Mutating a nanobody against an iron chaperone from Aerococcaceae

Iron chaperone target: MQAYIQELQNPIQAQQLQQIYDLIQTEFPKLEYAVKWNQPMFLDHGTYIIGFSVSKHYVNVAPEIATMEHFAAEIQARQYATTKNYLKLGATDTVDLDLIRRMIAFNIEEKKDYQKFWR

Starting nanobody, the binder, numbered sequentially along its chain: QVQLQESGGGLVQAGGSLRLSCTASGRTDDIGFMGWFRQAPGKDREFVAAIELSGGSTDNAGSVKGRFTISRDNAKNTVYLQMNSLKPEDTAVYYCAADPFAFIHLVDYVLYWGQGTQVTVSS

Modelled complex:
């Protein structure tokens, strides 16, 4: 993950991802890092927990649809850009690390008995 | 914010070939993957093929393996589906799909859809 961040051209996006990665390392050290399809992902017992992509304007945080729906009211209250699958962090957005923490914890618990990669 | 336009569908005899095209417009910097799904009458929409746009990695459904090839032209924001050795069971509406992430493989997670193009394979 650190190598992925260091190759990013946009320093704001690199900082946003660095904050999230530091959170994961500190609070979720058992998550497994993987790269699939050139995309950084974090897994628990081989099951997808959270992943990221970077576009020109956004860091996309991908916790799956069920998690986006679970936190929908809170996401809306913070006025993040979203799609059904993605929390989108723009250049002026502050990263809400408490929300990200709770999304990760929610997925770990919800998927603790999962055997498939996707929910 | 992303519009997908398919072309190249039509009627073809079994054993024949078709090439589908899909061009993305709008906020195309928000997509990292493009691909194809298909929907036969009375059936669910199913994954056919996808390509990761930056590195060119591809994936195909087992039912089309060895017969269909996905490719890209990033300068034109276009992907192609070369369909060879066509069978009557390949008859469907083919939908272009795009997504920022590897969710392109999951029909319920796909972010952007085209309008679809009909492919009909006669025996």
């Amino acid at each position: 993950m650190q190598a992925y961040i260091q190759e990013l051209q946009n320093p704001i996006q690199a900082q946003q991802l660095q904050q999230i990665y530091d959170l994961i390392q500190t609070e979720f050290p058992k998550l497994e890092y993987a790269v699939k399809w050139n995309q950084p992902m974090f897994l628990d017992h081989g099951t997808y927990i959270i992943g990221f992509s970077v576009s020109k304007h956004y860091v996309n945080v991908a916790p799956e649809i069920a998690t986006m729906e679970h936190f929908a009211a809170e996401i809306q209250a913070r006025q993040y850009a979203t799609t059904k699958n993605y929390l989108k962090l723009g250049a002026t957005d502050t990263v809400d690390l408490d929300l990200i923490r709770r999304m990760i914890a929610f997925n770990i618990e919800e998927k603790k008995d999962y055997q498939k990669f996707w929910r | 914010q992303v519009q997908l336009q398919e072309s190249g569908g039509g009627l073809v005899q079994a054993g024949g070939s078709l090439r589908l095209s899909c061009t993305a417009s709008g906020r195309t910097d928000d997509i990292g993957f493009m691909g194809w799904f298909r929907q036969a009458p009375g059936k669910d929409r199913e994954f056919v093929a996808a390509i990761e746009l930056s590195g060119g990695s591809t994936d195909n459904a087992g039912s089309v393996k060895g017969r269909f090839t996905i490719s890209r032209d990033n300068a034109k924001n276009t992907v192609y589906l070369q369909m060879n050795s066509l069978k009557p069971e390949d008859t469907a509406v083919y939908y272009c799909a795009a997504d920022p992430f590897a969710f392109i493989h999951l029909v319920d997670y796909v972010l952007y859809w085209g309008q679809g193009t009909q492919v009909t394979v006669s025996s």

All structures and binding changes here were computed by a prediction model rather than measured.

1. With Ala102Gly introduced, predicted affinity fell sharply from the starting baseline. The binder's Ala102, in CDR3, had rested against target Trp37, and the mutant had no reliable pose. Glycine removes a methyl group and loosens the backbone, either of which may have unsettled the loop.

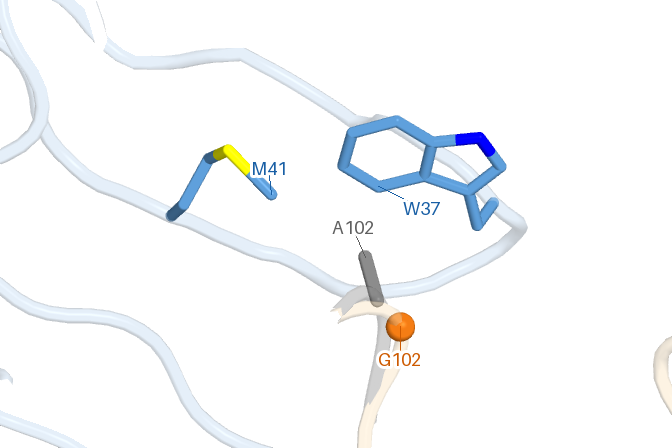
Ala102Gly near target Trp37 and Met41, with the old side chain gray, the new one orange and target residues blue. The close-ups each come from a single predicted structure, whose polar contacts are dashed; the text goes by what most predictions agree on, which may be fewer bonds.

2. Set against the baseline, Leu106Val was predicted to bind better. Both hydrophobic side chains at this CDR3 position touched target Trp118. Elsewhere, binder Glu52 gained contact with target Asn38, while binder Asp29 drew away from target Lys56. The shorter valine may have let the binder settle differently. This mutant became the baseline.

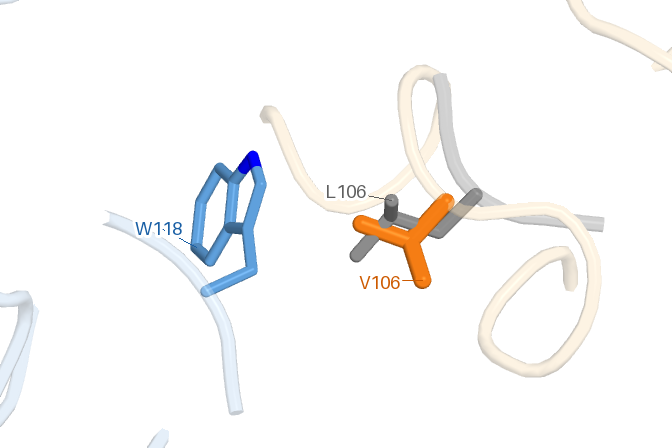
Leu106Val beside target Trp118.

3. Ala102Ile + Tyr109Asn + Val110Glu appeared highly detrimental to predicted binding. Among these CDR3 residues, Ala102 had touched target Trp37, Tyr109 had engaged target Glu64, Ile65 and Asn85, and the Val110 backbone had hydrogen-bonded to target Lys84. No dependable complex emerged. Crowding at 102 or losing the ring at 109 could be responsible, but the effects were inseparable.

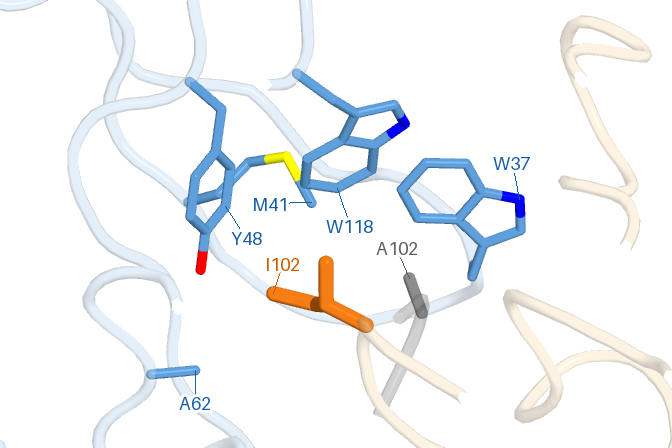
Ala102Ile among target Trp37, Met41, Tyr48, Ala62 and Trp118.

4. For Asp29Glu + Phe103Arg + Leu111Glu, the affinity prediction went up. In CDR1, Asp29 had only grazed the target, whereas Glu29 lay against target Lys56 and shared a backbone hydrogen bond with it. In CDR3, Phe103 had contacted target Tyr48, Ala62, Glu64, Asn85, Tyr86 and Trp118. Arg103 kept Trp118, formed a salt bridge with Glu64 and hydrogen-bonded to the target's Arg119 backbone. Glu111 retained leucine's contact with target Thr83 and added a salt bridge to target Lys88. Complementary charges plausibly helped, though no single mutation could be credited. All three were carried forward.

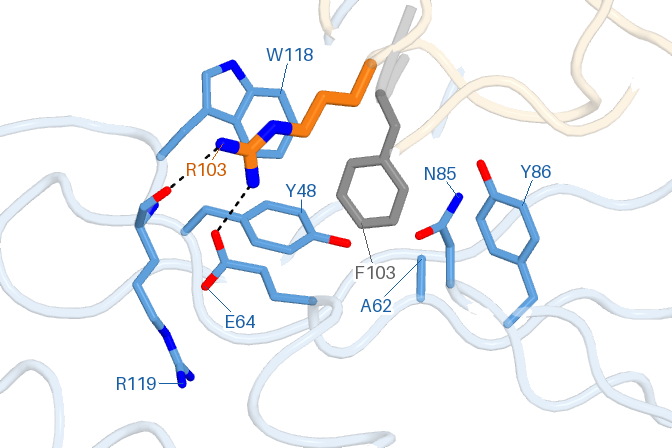
Phe103Arg with target Tyr48, Ala62, Glu64, Asn85, Tyr86, Trp118 and Arg119.

5. Once Phe101Met was introduced, modelled affinity dropped steeply. The binder's Phe101, in CDR3, had nestled against strand residues Gln39, Met41, Tyr48, Gly51, Phe52 and Ala62 of the target, along with its Tyr86 and Trp118. The mutant could not be placed with confidence. Methionine is also hydrophobic, so the site probably needs the ring's broad, rigid shape.

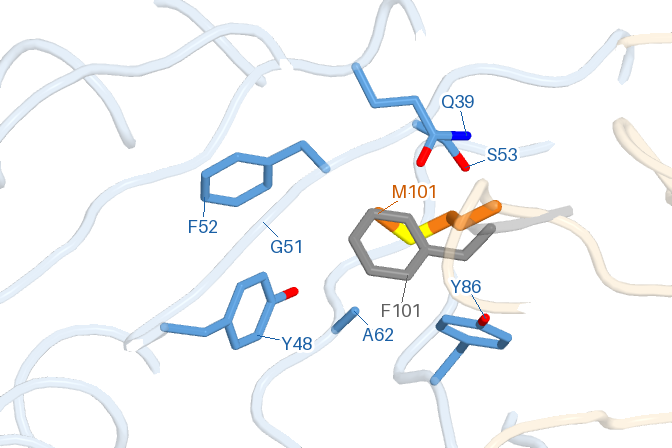
Phe101Met amid target Gln39, Tyr48, Gly51, Phe52, Ser53, Ala62 and Tyr86.

6. Compared with the baseline, Glu111Thr had inferior predicted binding. Threonine hydrogen-bonded to target Tyr86 but gave up the Thr83 contact and the Lys88 salt bridge. Binder Asp30 also lost hydrogen bonds to target Lys56 and His57. A short, neutral side chain apparently could not replace glutamate's reach and charge, and Glu111 stayed.

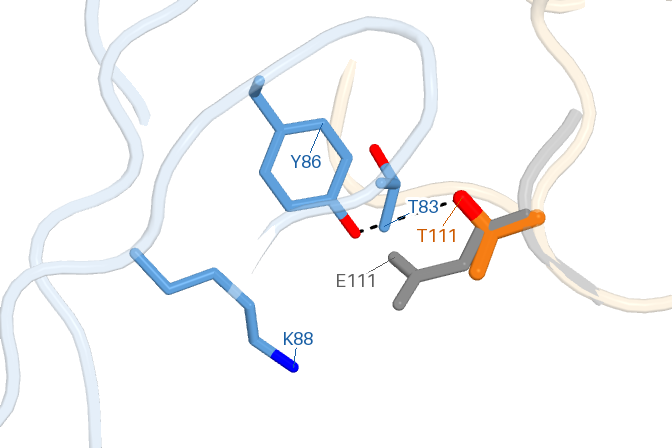
Glu111Thr near target Thr83, Tyr86 and Lys88.

7. Arg103Leu looked severely damaging to predicted binding. Leucine lay against target Asn85, Tyr86 and Trp118, but could form neither the Glu64 salt bridge nor the hydrogen bond to the Arg119 backbone. New packing by binder Phe101, His105 and Val106 came with lost CDR1 contacts to target Lys56 and His57. Arginine's polar interactions seemed more valuable here than extra hydrophobic contact, so it was retained.

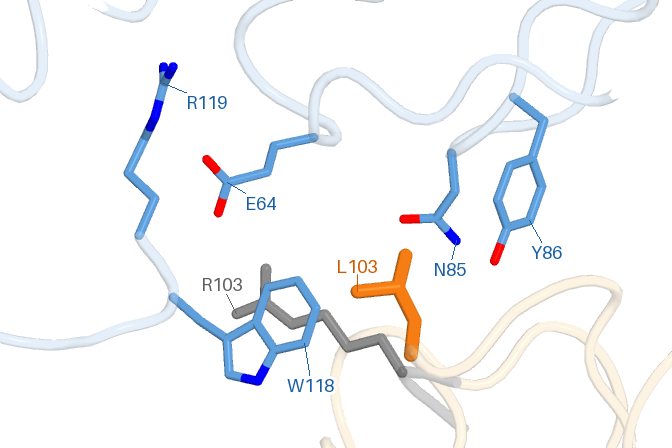
Arg103Leu with target Glu64, Asn85, Tyr86, Trp118 and Arg119.

8. For Gly55Thr, the affinity forecast was far below the baseline. The binder's Gly55, in CDR2, had only brushed target Asn38, yet the mutant yielded no trustworthy pose. That marginal contact did not explain the loss. The loop may need a backbone conformation that glycine adopts more easily than β-branched threonine.

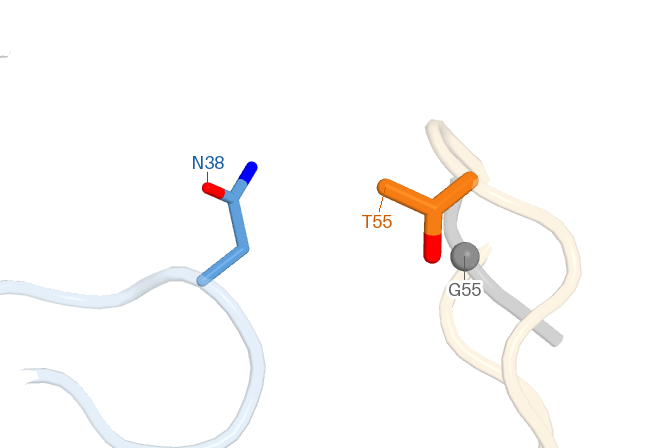
Gly55Thr beside target Asn38.

9. With Asp30Gly + Ser54Thr + Ala102Asn in place, predicted affinity plunged. In CDR1, Asp30 had hydrogen-bonded to target Ser55, His57 and the Lys56 backbone. In CDR2, Ser54 had bonded to target Asn38, while Ala102 in CDR3 had met target Trp37 and Gln39. The mutant's placement was uncertain. Removing aspartate's hydrogen-bonding side chain was one plausible cause among three simultaneous changes.

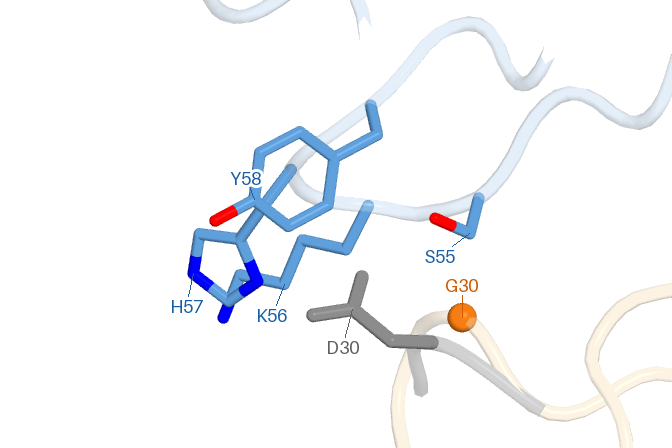
Asp30Gly laid onto the baseline pose, with target Ser55, Lys56, His57 and Tyr58.

10. The Arg27Gln mutant was indistinguishable from the baseline in predicted binding. Arginine in CDR1 had leaned on target His57, which glutamine scarcely reached. Neither that contact nor the positive charge seemed to matter much, and the baseline kept Arg27.

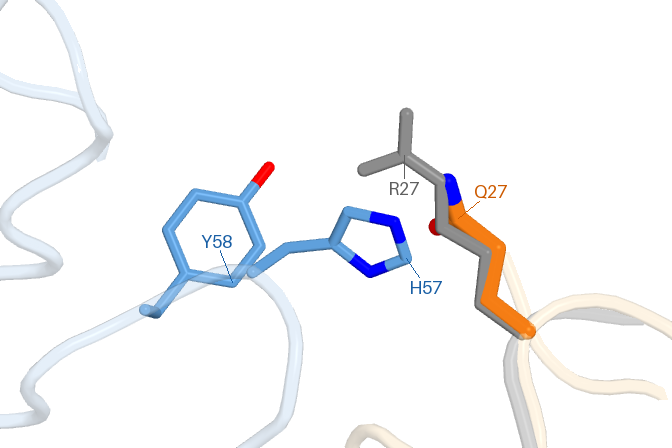
Arg27Gln near target His57 and Tyr58.

11. Phe33Leu + Ser54Glu + Asp108Trp appeared very harmful to modelled binding. Phe33 in CDR1 had rested on target Trp37 and Gln39, Ser54 had hydrogen-bonded to target Asn38, and the Asp108 backbone in CDR3 had bonded to target Asn85. No convincing arrangement was found. Lost aromatic packing at 33 or added bulk at 54 and 108 could each have contributed.

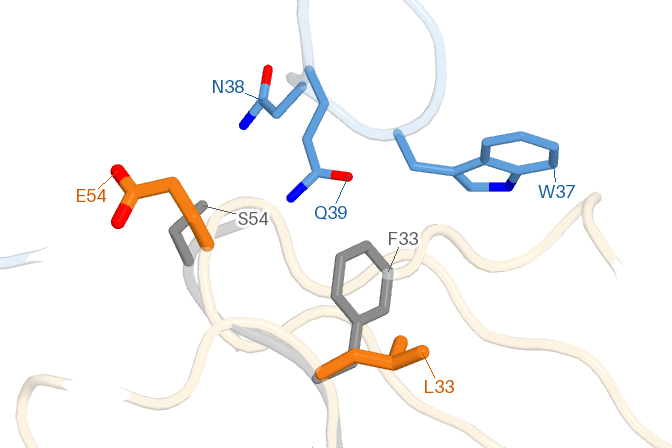
Phe33Leu and Ser54Glu laid onto the baseline pose, with target Trp37, Asn38 and Gln39.

12. For Phe101Leu + Asp108Asn + Tyr109Ile, computed affinity was sharply down. The mutant, which had no reliable pose, lacked both the extensively packed ring at 101 and the one that had lain against target Glu64, Ile65 and Asn85. It also lost the charge at 108. The result agreed with Phe101Met in suggesting a need for an aromatic residue at 101, without isolating that effect.

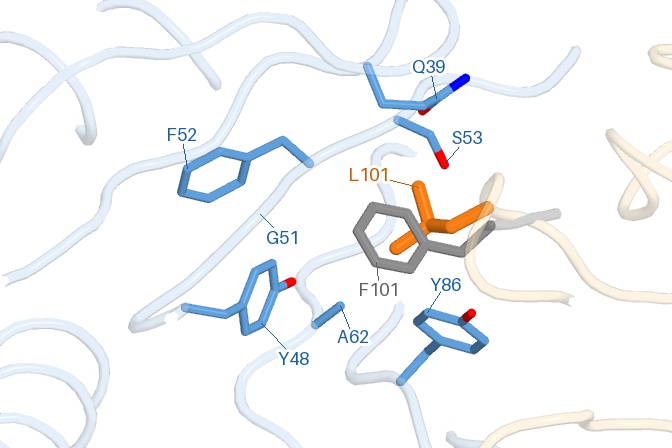
Phe101Leu amid target Gln39, Tyr48, Gly51, Phe52, Ser53, Ala62 and Tyr86.

13. Introducing Asp30Ala + Ser54His + Arg103Asp greatly lowered predicted affinity. Alanine could not reproduce Asp30's side-chain hydrogen bonds, and histidine added bulk where Ser54 had met target Asn38. Aspartate at 103 put a negative charge where arginine had paired with target Glu64. Repulsion was conceivable, but with three mutations and no dependable pose, the cause remained open.

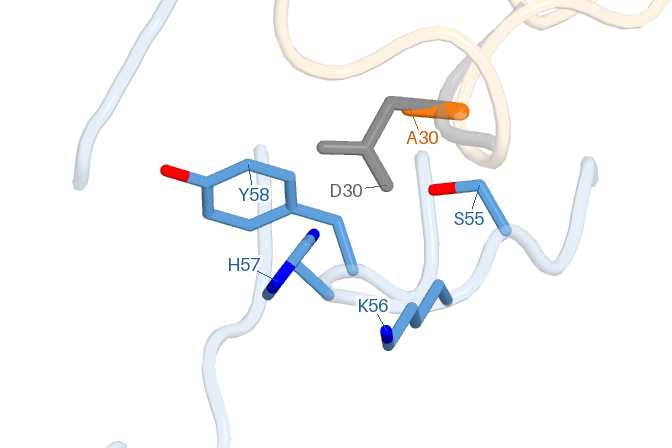
Asp30Ala laid onto the baseline pose, with target Ser55, Lys56, His57 and Tyr58.

14. Against the baseline, Glu111Tyr was predicted to bind far more weakly. Glutamate had touched target Thr83 and paired with Lys88, while the tyrosine mutant could not be positioned reliably. Uncharged leucine and threonine had both allowed a pose, so the ring's bulk probably compounded the loss of charge.

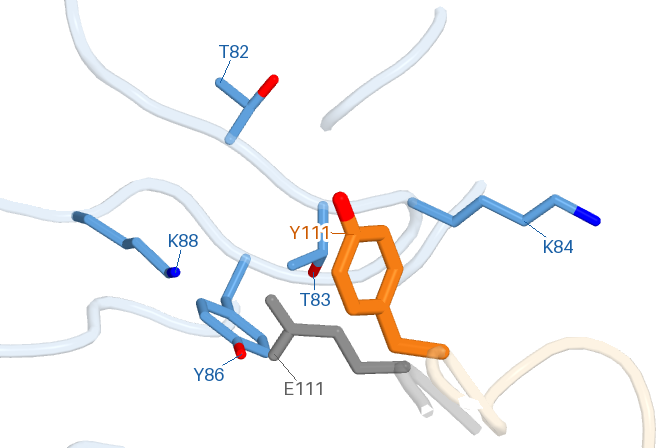
Glu111Tyr near target Thr82, Thr83, Lys84, Tyr86 and Lys88.

15. Pro100Ala appeared beneficial to predicted binding. Alanine at this CDR3 position preserved the backbone hydrogen bonds to target Gln39 and Ser53 while shedding proline's contacts with Asn60 and Tyr86. Binder Asp30 gained contact with target Tyr58, and binder Glu111 gained a hydrogen bond to target Tyr86, although binder His105 and Tyr109 lost some contacts. Removing proline's constraint may have let the loop fit better. The mutation was kept.

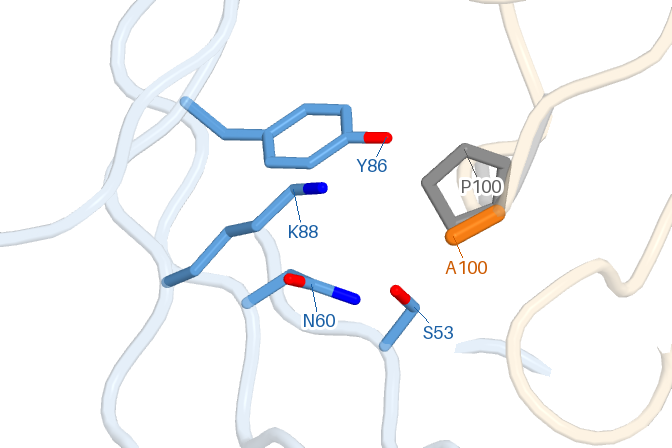
Pro100Ala with target Ser53, Asn60, Tyr86 and Lys88.

The best design carried Asp29Glu + Pro100Ala + Phe103Arg + Leu106Val + Leu111Glu. Its interface was modelled with confidence, and its predicted binding far exceeded that of the starting nanobody.

Final sequence: QVQLQESGGGLVQAGGSLRLSCTASGRTEDIGFMGWFRQAPGKDREFVAAIELSGGSTDNAGSVKGRFTISRDNAKNTVYLQMNSLKPEDTAVYYCAADAFARIHVVDYVEYWGQGTQVTVSS

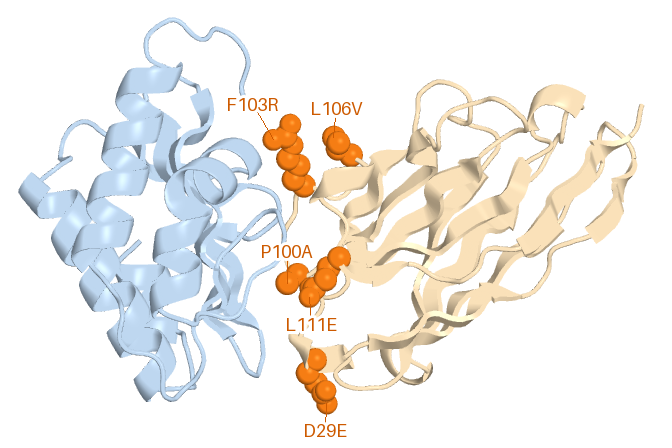
The final complex, with the target pale blue, the binder pale orange and side chains that differ from the start shown as orange spheres.

For this target, the predictions favored a CDR3 centered on aromatic Phe101, seated against the target's strands and Tyr86. Alanine suited both flanking positions, with binder residue 100 keeping its backbone hydrogen bonds and 102 offering a methyl group to target Trp37. Around this core, they favored long, complementary charges: binder Arg103 for target Glu64 and binder Glu111 for target Lys88. Valine was preferred to leucine at binder position 106, although it was not among the final contacts.

Binder Asp30, hydrogen-bonding to target Ser55 through His57, and the rings of binder Phe33 and Tyr109 also looked worth preserving, though they were changed only in combinations. Binder position 27 tolerated glutamine. The predictions argued against replacing the binder's ring at 101, trading its charges at 103 or 111 for neutral side chains, putting glycine at 102, or enlarging Gly55 to threonine.